Interviewer: The starting design is a nanobody against methylated-DNA--[protein]-cysteine S-methyltransferase.

The target sequence is: MAEQHPQFFSYVYRLVSQVPKGKVVTYGQVAALLGAPRAARAVGTALRYLPPPLSRSVPWQRVINSSGGISIRGDVFRVDEQRLVLENEGIEFSRSGKVDLKKYQWTGPKQKIKTPRWAEW

The nanobody, numbered sequentially rather than by an antibody scheme, is: QVQLVESGGGMVQPGGSLRLSCAASGFTVSKYFMSWVRRAPGKGPEWVSVIDYDEVLISYADSVEGRFTISRDNAKNTLYLQMNSLKPEDTALYYCARFSASFGGVSWYWGQGTQVTVSS

Predicted structure:
Amino acid sequence: MAEQHPQFFSYVYRLVSQVPKGKVVTYGQVAALLGAPRAARAVGTALRYLPPPLSRSVPWQRVINSSGGISIRGDVFRVDEQRLVLENEGIEFSRSGKVDLKKYQWTGPKQKIKTPRWAEW
Amino acid sequence: QVQLVESGGGMVQPGGSLRLSCAASGFTVSKYFMSWVRRAPGKGPEWVSVIDYDEVLISYADSVEGRFTISRDNAKNTLYLQMNSLKPEDTALYYCARFSASFGGVSWYWGQGTQVTVSS
């Protein structure tokens, strides 16, 4: 059980690395694309604990919640950083602090991602 | 039980090289994200390098890129850090770390560290 979660984090990072500049995905979308649709919280955990040397290649800022909002819990300073970086990538936030998912949500990779079978969450 | 034992530290002059080893027991290193982390005197921990379980993701801190190389030997269950062109700023206690995710949370397992001192 526990040994399969480290592999899942790698697939999260690999998928998120494919999200283009100027686009976003949701935590649930990432989980579903990896064949683990119930694992949105585990996606959030993987990104919260992203090793810093991977930050240049894994655009963690492009992952937001299903309402279009920024919700990385436990890291207040990264919330400010996330919005600024997204704005510099050309993403507009509404007055309520939300991203318009109809406009900016990435549709996914061109090819399905092959993943191991995941343990039930 | 999970155990990580770092070795290979020592004193070296600037421009020198060292190779750190991390002998792992209680788990298979090739099934986890593994990393090197260092703590310089009076400073907080700094991530140095990371390698994932199938080596698709390998990355380095800007301060060491081009000089340090992370690798592993799966047959020996051992992680390595080759450090070349060492600078006084690289002086630190170097730790091997394993990332572990479980139901309900995450944790990091750390060794005791091995000291690297770069001075003339």
């Amino acid at each position: 059980m526990a040994e399969q979660h480290p592999q899942f984090f790698s697939y999260v990072y690999r998928l998120v690395s494919q999200v283009p500049k100027g686009k976003v995905v949701t935590y649930g979308q990432v989980a579903a694309l990896l064949g683990a649709p119930r694992a949105a919280r585990a996606v959030g955990t993987a990104l919260r604990y992203l090793p810093p040397p991977l930050s240049r290649s894994v655009p963690w800022q492009r992952v937001i919640n299903s309402s279009g909002g920024i919700s990385i819990r436990g890291d207040v300073f990264r919330v400010d950083e996330q919005r600024l970086v997204l704005e510099n990538e050309g993403i507009e936030f509404s007055r309520s602090g939300k991203v318009d998912l109809k406009k900016y949500q990435w549709t996914g990779p061109k090819q399905k991602i092959k993943t191991p079978r995941w343990a039930e969450w | 039980q999970v155990q990580l034992v770092e070795s290979g530290g020592g004193m070296v002059q600037p421009g020198g090289s060292l190779r750190l080893s991390c002998a792992a027991s209680g788990f298979t290193v090739s099934k986890y994200f593994m990393s090197w982390v260092r703590r310089a005197p009076g400073k907080g921990p700094e991530w140095v390098s990371v390698i994932d379980y199938d080596e698709v993701l390998i990355s380095y801190a800007d301060s060491v890129e081009g000089r340090f190389t992370i690798s592993r030997d799966n047959a020996k269950n051992t992680l390595y850090l080759q450090m070349n062109s060492l600078k006084p700023e690289d002086t630190a206690l170097y730790y091997c770390a394993r990332f572990s995710a479980s139901f309900g949370g995450v944790s990091w397992y750390w060794g005791q560290g091995t000291q690297v001192t770069v001075s003339s």

How does it sit?

Designer: Every structure and binding effect here is computed by a prediction model, not measured. The nanobody lies across a largely helical surface. In CDR2, Asp52 and Asp54 form salt bridges with target Arg14, while Tyr53 rests against target Gln7, Ser10 and Tyr11. Binder Phe33 and Leu57 meet target Tyr13, and CDR3 gathers around target Phe9. The framework reaches target Pro52, Pro53 and Arg56. Each mutant is built on and compared with the best design so far, the incumbent.

Interviewer: How would Lys31→Phe/Leu57→Phe change engagement with the target?

Designer: It is predicted to weaken engagement. Lys31 in CDR1 only grazes target Pro6, whereas Leu57 in CDR2 lies against target Tyr13 and Arg14. With both rings introduced, the nanobody cannot be placed reliably, and neither mutation can be blamed alone. The starting design stays.

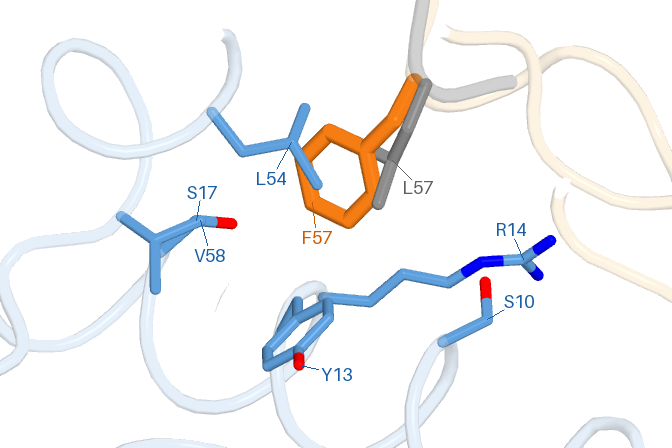
Leu57→Phe near target Tyr13, Arg14 and Leu54, with the old side chain gray, the new one orange and target residues blue. These views use one predicted model apiece and draw its polar contacts as dashes; a bond that most other predictions lack is treated as absent in the text.

Interviewer: What does Tyr53→Asn/Val56→Gln do to affinity?

Designer: It lowers predicted affinity. Tyr53 covers target Gln7, Ser10 and Tyr11, and Val56 leans on target Arg14. The mutant has no dependable pose, but swapping these CDR2 side chains for amides plausibly removes useful nonpolar surface.

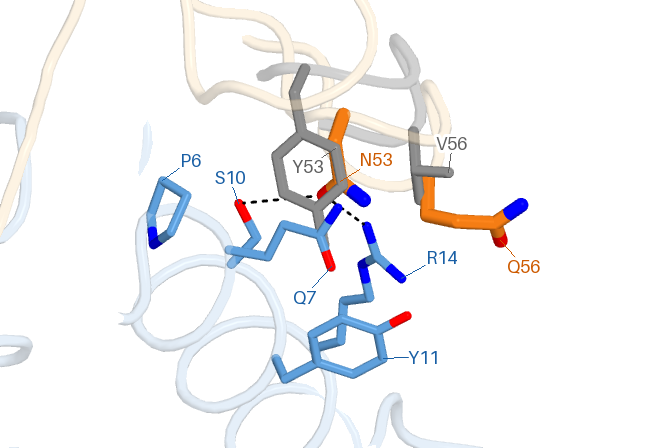
Tyr53→Asn/Val56→Gln beside target Gln7, Ser10, Tyr11 and Arg14.

Interviewer: Should I worry about what Phe99→Met does to binding?

Designer: No, it is expected to enhance it. Phe99 in CDR3 contacts target Phe9 and Tyr49, while methionine keeps only Phe9. The contacts alone don't explain the gain, though a flexible hydrophobic chain may fit more easily than a rigid ring. This mutant becomes the incumbent.

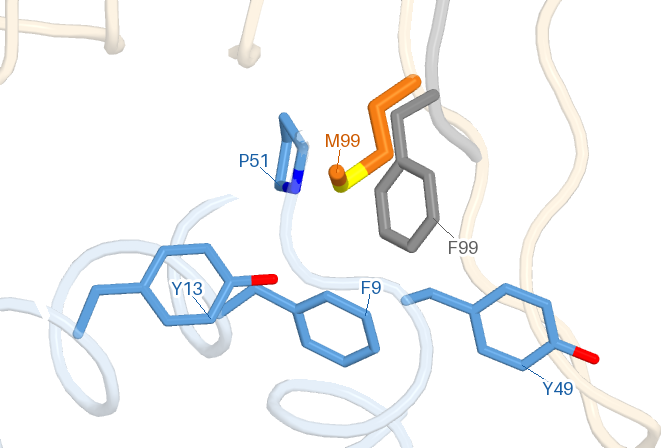
Phe99→Met among target Phe9, Tyr13, Tyr49 and Pro51.

Interviewer: Hypothetically, would Phe33→Pro/Val106→Gly make binding worse or better?

Designer: Far worse, in the prediction. Phe33 in CDR1 spans target Ser10, Tyr13 and Leu54, and Val106 in CDR3 meets target Phe9 and Tyr49. No convincing complex emerges. Both mutations remove hydrophobic bulk and alter backbone freedom, so either could be responsible.

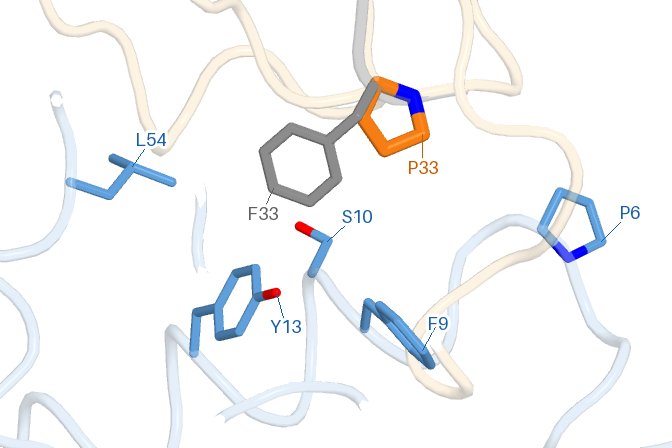
Phe33→Pro, laid onto the earlier design's pose, near target Ser10, Tyr13 and Leu54.

Interviewer: Is the binder improved by Leu57→Tyr/Val106→Trp?

Designer: It appears not; predicted binding is about the same. Tyr57 gives up leucine's contact with target Arg14, but hydrogen-bonds to the target's Ser17 and Tyr13 backbone and reaches its Leu54, Ser57 and Val58. Trp106 touches target Phe9, Tyr13 and Pro51 and bonds to the Tyr49 backbone. Elsewhere some contacts form, while binder Phe33 loses target Ser10 and binder Met99 loses target Phe9. New contacts need not bring a net gain, and neither mutation is kept.

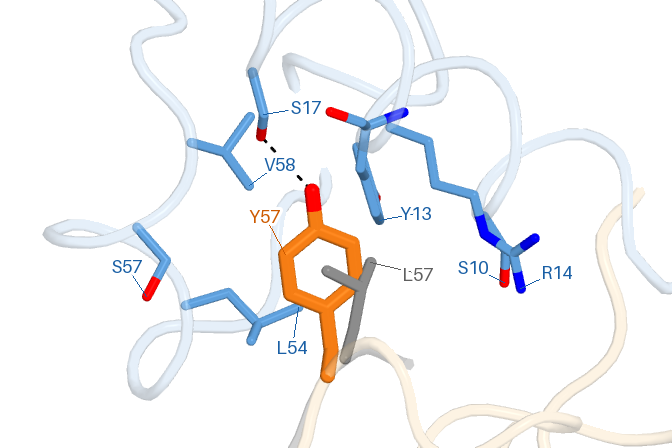
Leu57→Tyr with target Tyr13, Ser17, Leu54, Ser57 and Val58.

Interviewer: How would Leu57→His change engagement?

Designer: It greatly weakens modelled engagement. Leucine offers a nonpolar surface to target Tyr13 and Arg14, and the more polar imidazole may cover them poorly. That is an inference, since the mutant's placement is uncertain.

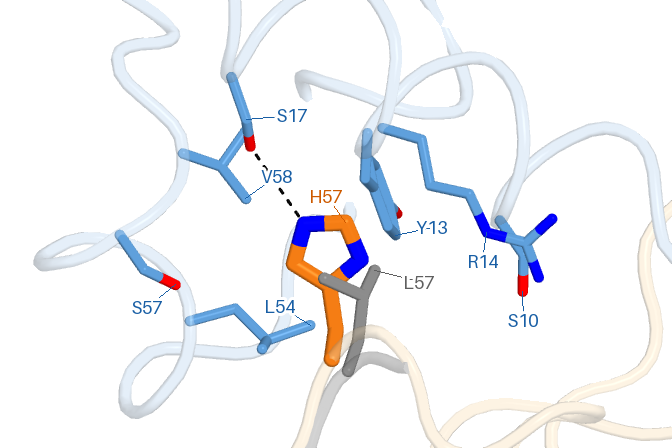
Leu57→His near target Tyr13, Arg14 and Ser17.

Interviewer: What does Phe33→His/Ala101→Val do to affinity?

Designer: It lowers predicted affinity sharply, leaving no trustworthy pose. Histidine brings polarity where Phe33 meets target Ser10, Tyr13 and Leu54, and valine adds bulk where Ala101 in CDR3 meets target Phe9. Both mutants lacking Phe33 fare badly, which suggests its ring matters, though neither isolates it.

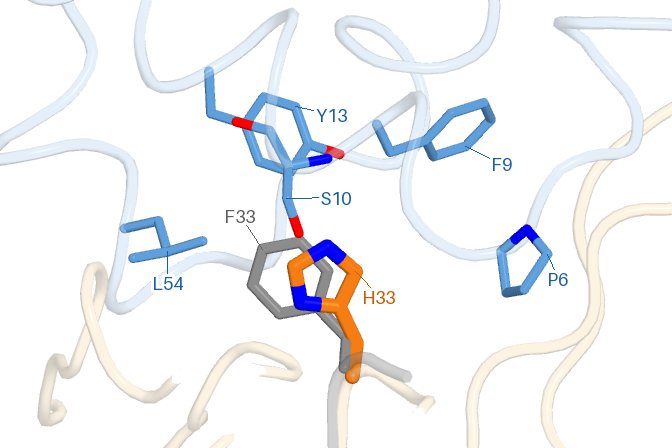
Phe33→His beside target Phe9, Ser10, Tyr13 and Leu54.

Interviewer: Is Phe103→Tyr any cause for worry?

Designer: No, it is predicted to leave binding much as it is. Phe103 in CDR3 only brushes target Gln4, and tyrosine makes no consistent contact. The added hydroxyl seems to have no partner, and Phe103 stays.

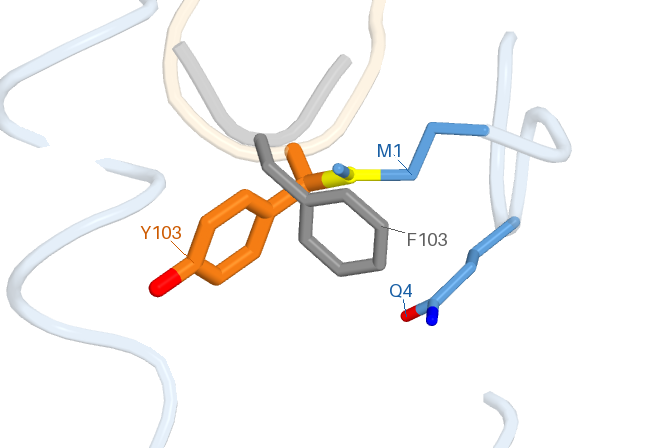
Phe103→Tyr with target Met1 and Gln4.

Interviewer: Would Asp52→Gln make binding worse or better?

Designer: Much worse, as modelled. Asp52 in CDR2 sits against target Ser10 and pairs with target Arg14. Glutamine is longer and neutral, so it cannot form that salt bridge, and the mutant finds no reliable placement. As a lone mutation, it suggests a need for a short, negatively charged side chain here.

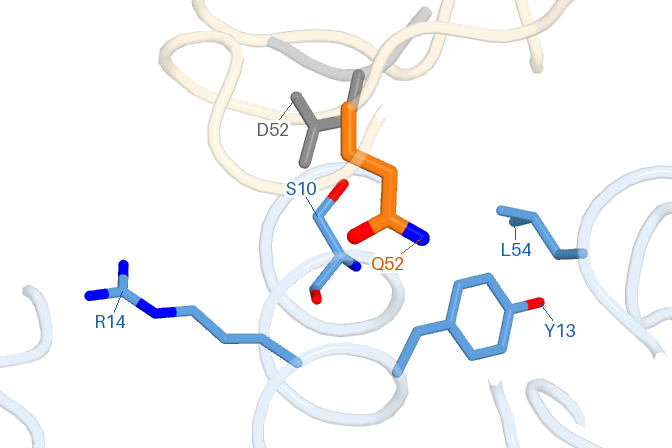
Asp52→Gln near target Ser10, Tyr13 and Arg14.

Interviewer: Is the binder improved by Met99→Phe/Trp108→Val?

Designer: It appears not; predicted binding worsens. Met99 rests on target Phe9, whereas the restored phenylalanine only skims target Pro6 and Pro51. Also in CDR3, Val108 loses tryptophan's faint touch on target Pro51. This agrees with the earlier preference for methionine, although losing the tryptophan may contribute.

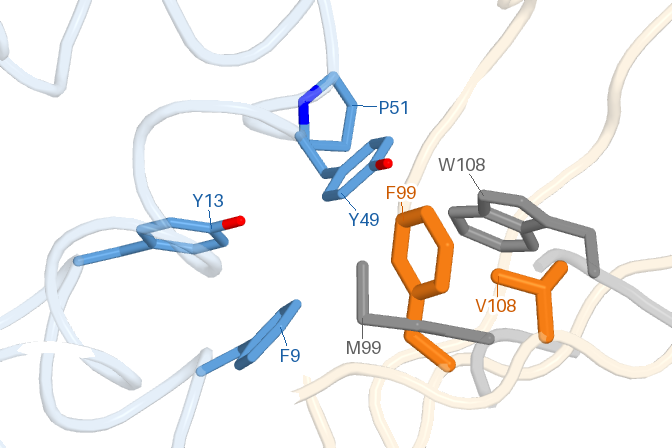
Met99→Phe/Trp108→Val with target Phe9, Tyr13, Tyr49 and Pro51.

Interviewer: How would Val56→Thr/Ala101→Thr change engagement?

Designer: It leaves computed engagement essentially unchanged. Thr56, shaped much like valine, still leans on target Arg14. Thr101 keeps alanine's contact with target Phe9 and adds a hydrogen bond to the target's Gln4 backbone, which may merely replace one with water. The incumbent stands.

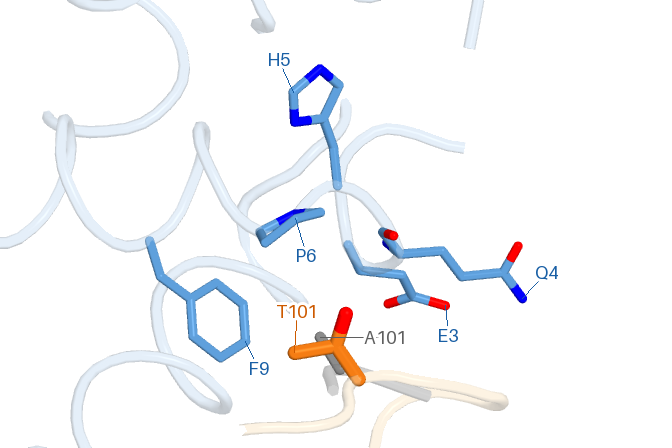
Ala101→Thr beside target Gln4, His5, Pro6 and Phe9.

Interviewer: What does Tyr53→Phe do to affinity?

Designer: It raises predicted affinity substantially. In the incumbent, Tyr53 lies across target Gln7, Ser10, Tyr11 and Arg14 and hydrogen-bonds to Tyr11. Phenylalanine keeps all that packing without the hydroxyl or its bond. The ring therefore seems to be the useful part, and the hydroxyl may cost more to strip of water than its bond repays. Phe53 joins Met99 in the incumbent.

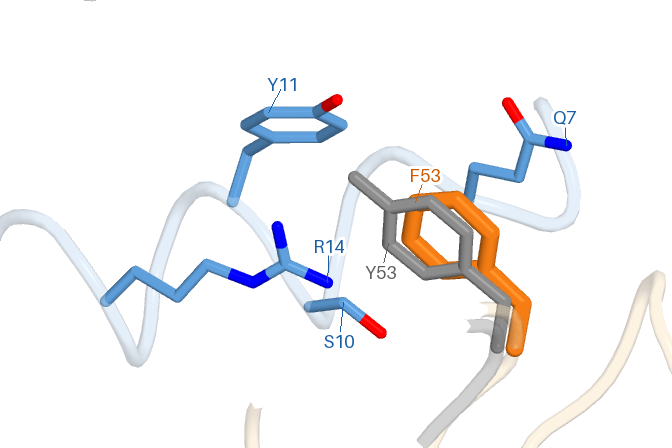
Tyr53→Phe against target Gln7, Ser10, Tyr11 and Arg14.

Interviewer: Should I worry about Leu57→Phe on its own?

Designer: Yes, binding is predicted to worsen greatly. Leucine contacts target Ser10, Tyr13 and Arg14. Phenylalanine keeps Tyr13 but trades the others for target Leu54 and Val58, and binder Asp52 loses contact with target Ser10. Packing around Arg14 may be what matters. Tyrosine also left that arginine without a net penalty, but its hydrogen bonds or the accompanying Trp106 could have compensated.

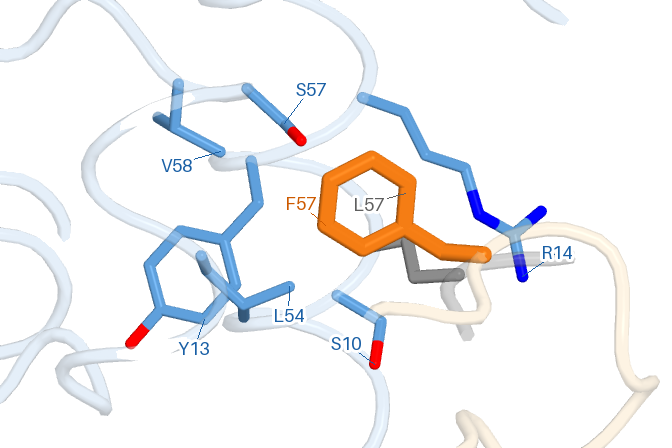
Leu57→Phe among target Ser10, Tyr13, Arg14, Leu54 and Val58.

Interviewer: Hypothetically, would Val106→Ala make binding worse or better?

Designer: Neither, according to the prediction. Alanine reaches target Phe9 and Tyr49 as valine does, and binder Leu57 picks up target Leu54. A methyl group seems sufficient against these rings, but with no clear gain, Val106 stays.

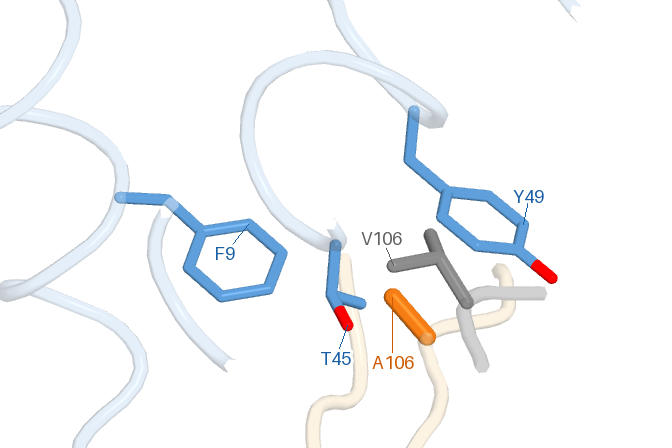
Val106→Ala near target Phe9, Thr45 and Tyr49.

Interviewer: Is the binder improved by Tyr32→Asn/Gly104→Ser?

Designer: It appears so; predicted binding improves. In CDR1, Tyr32 rests on target Pro6, while asparagine only grazes target Glu3. In CDR3, Ser104 keeps glycine's light contact with target Thr45 and Tyr49 and also brushes Arg41. Other residues adjust: binder Lys31 gains target Glu3, binder Phe33 trades target Leu54 for Pro51, binder Leu57 takes up that leucine, and binder Met99 leaves target Phe9. The gain may come from the loops settling differently, and neither mutation can take sole credit. Both enter the incumbent.

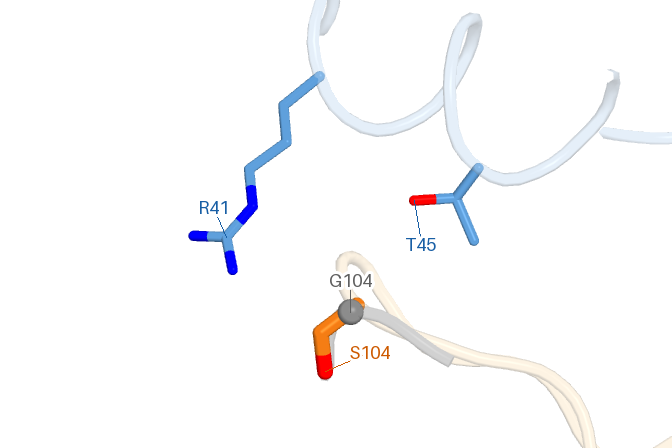
Gly104→Ser with target Arg41 and Thr45.

Interviewer: How would Ser102→Val/Trp108→Tyr change engagement?

Designer: It severely weakens predicted engagement. Ser102 lightly touches target His5, Phe9 and Thr45, whereas valine only skims target Ala2. At binder position 108, a faint contact moves from target Pro51 to Tyr49. These marginal CDR3 contacts hardly explain so large a drop. The effect may be indirect: among other shifts, binder Lys31 loses target Glu3 and its backbone hydrogen bond to target Gln7.

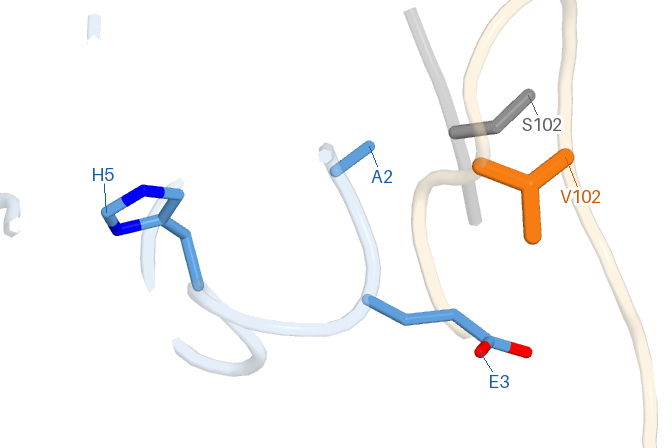
Ser102→Val beside target Ala2, Glu3 and His5.

Interviewer: What does Phe53→Ile/Ser59→Asp do to affinity?

Designer: It lowers computed affinity. Ile53 retains target Gln7 but loses the ring's reach to Ser10, Tyr11 and Arg14. Further along CDR2, Asp59 gives up serine's hydrogen bond to the target's Pro53 backbone, gaining a salt bridge with target Arg56 and a hydrogen bond to target Ser57. The lost ring packing plausibly outweighs those gains, though the mutations aren't separated.

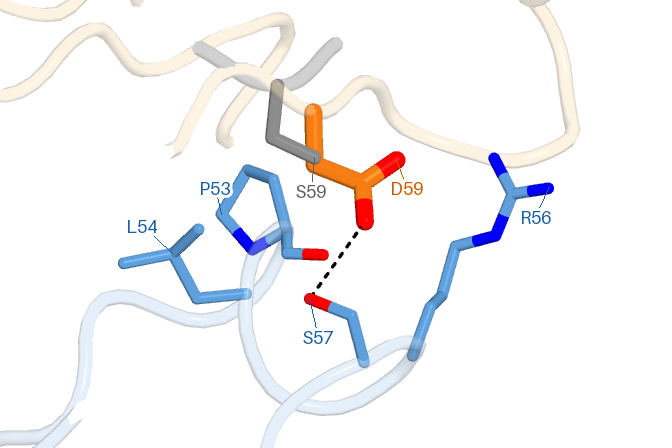
Ser59→Asp near target Pro53, Leu54, Arg56 and Ser57.

Interviewer: Which design comes out best overall?

Designer: The one carrying Tyr32→Asn/Tyr53→Phe/Phe99→Met/Gly104→Ser. It is predicted to bind far better than the start, with a confidently modelled interface.

Its sequence is: QVQLVESGGGMVQPGGSLRLSCAASGFTVSKNFMSWVRRAPGKGPEWVSVIDFDEVLISYADSVEGRFTISRDNAKNTLYLQMNSLKPEDTALYYCARMSASFSGVSWYWGQGTQVTVSS

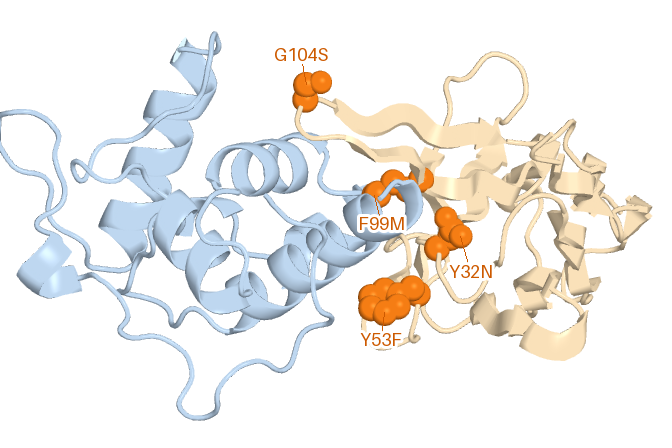
The whole final complex, with the target pale blue, the binder pale orange and the side chains that differ from the start as orange spheres.

Interviewer: So what does this target want from a binder?

Designer: The predictions favor negative charge and close nonpolar packing along the target helix bearing Ser10, Tyr11, Tyr13 and Arg14. On the binder, that means Asp52 and Asp54 facing the arginine, a ring without a hydroxyl at 53, leucine at 57 and probably phenylalanine at 33. Binder Trp47, Val50 and Ser59 cover the patch around target Pro53, and binder Asp62 pairs with target Arg56, although no mutant isolates those contributions.

In CDR3, they favor methionine over phenylalanine at 99 and accept valine or alanine at 106, against target Phe9 and Tyr49. At the rim, binder Asn32 and Ser104 are favored as a pair.

They disfavor glutamine at binder position 52, histidine or phenylalanine at 57, and the paired mutations that replace Phe33, remove the ring at 53 or replace Trp108. Preserving the fit around target Arg14 appears to count for more than adding hydrogen bonds or salt bridges elsewhere.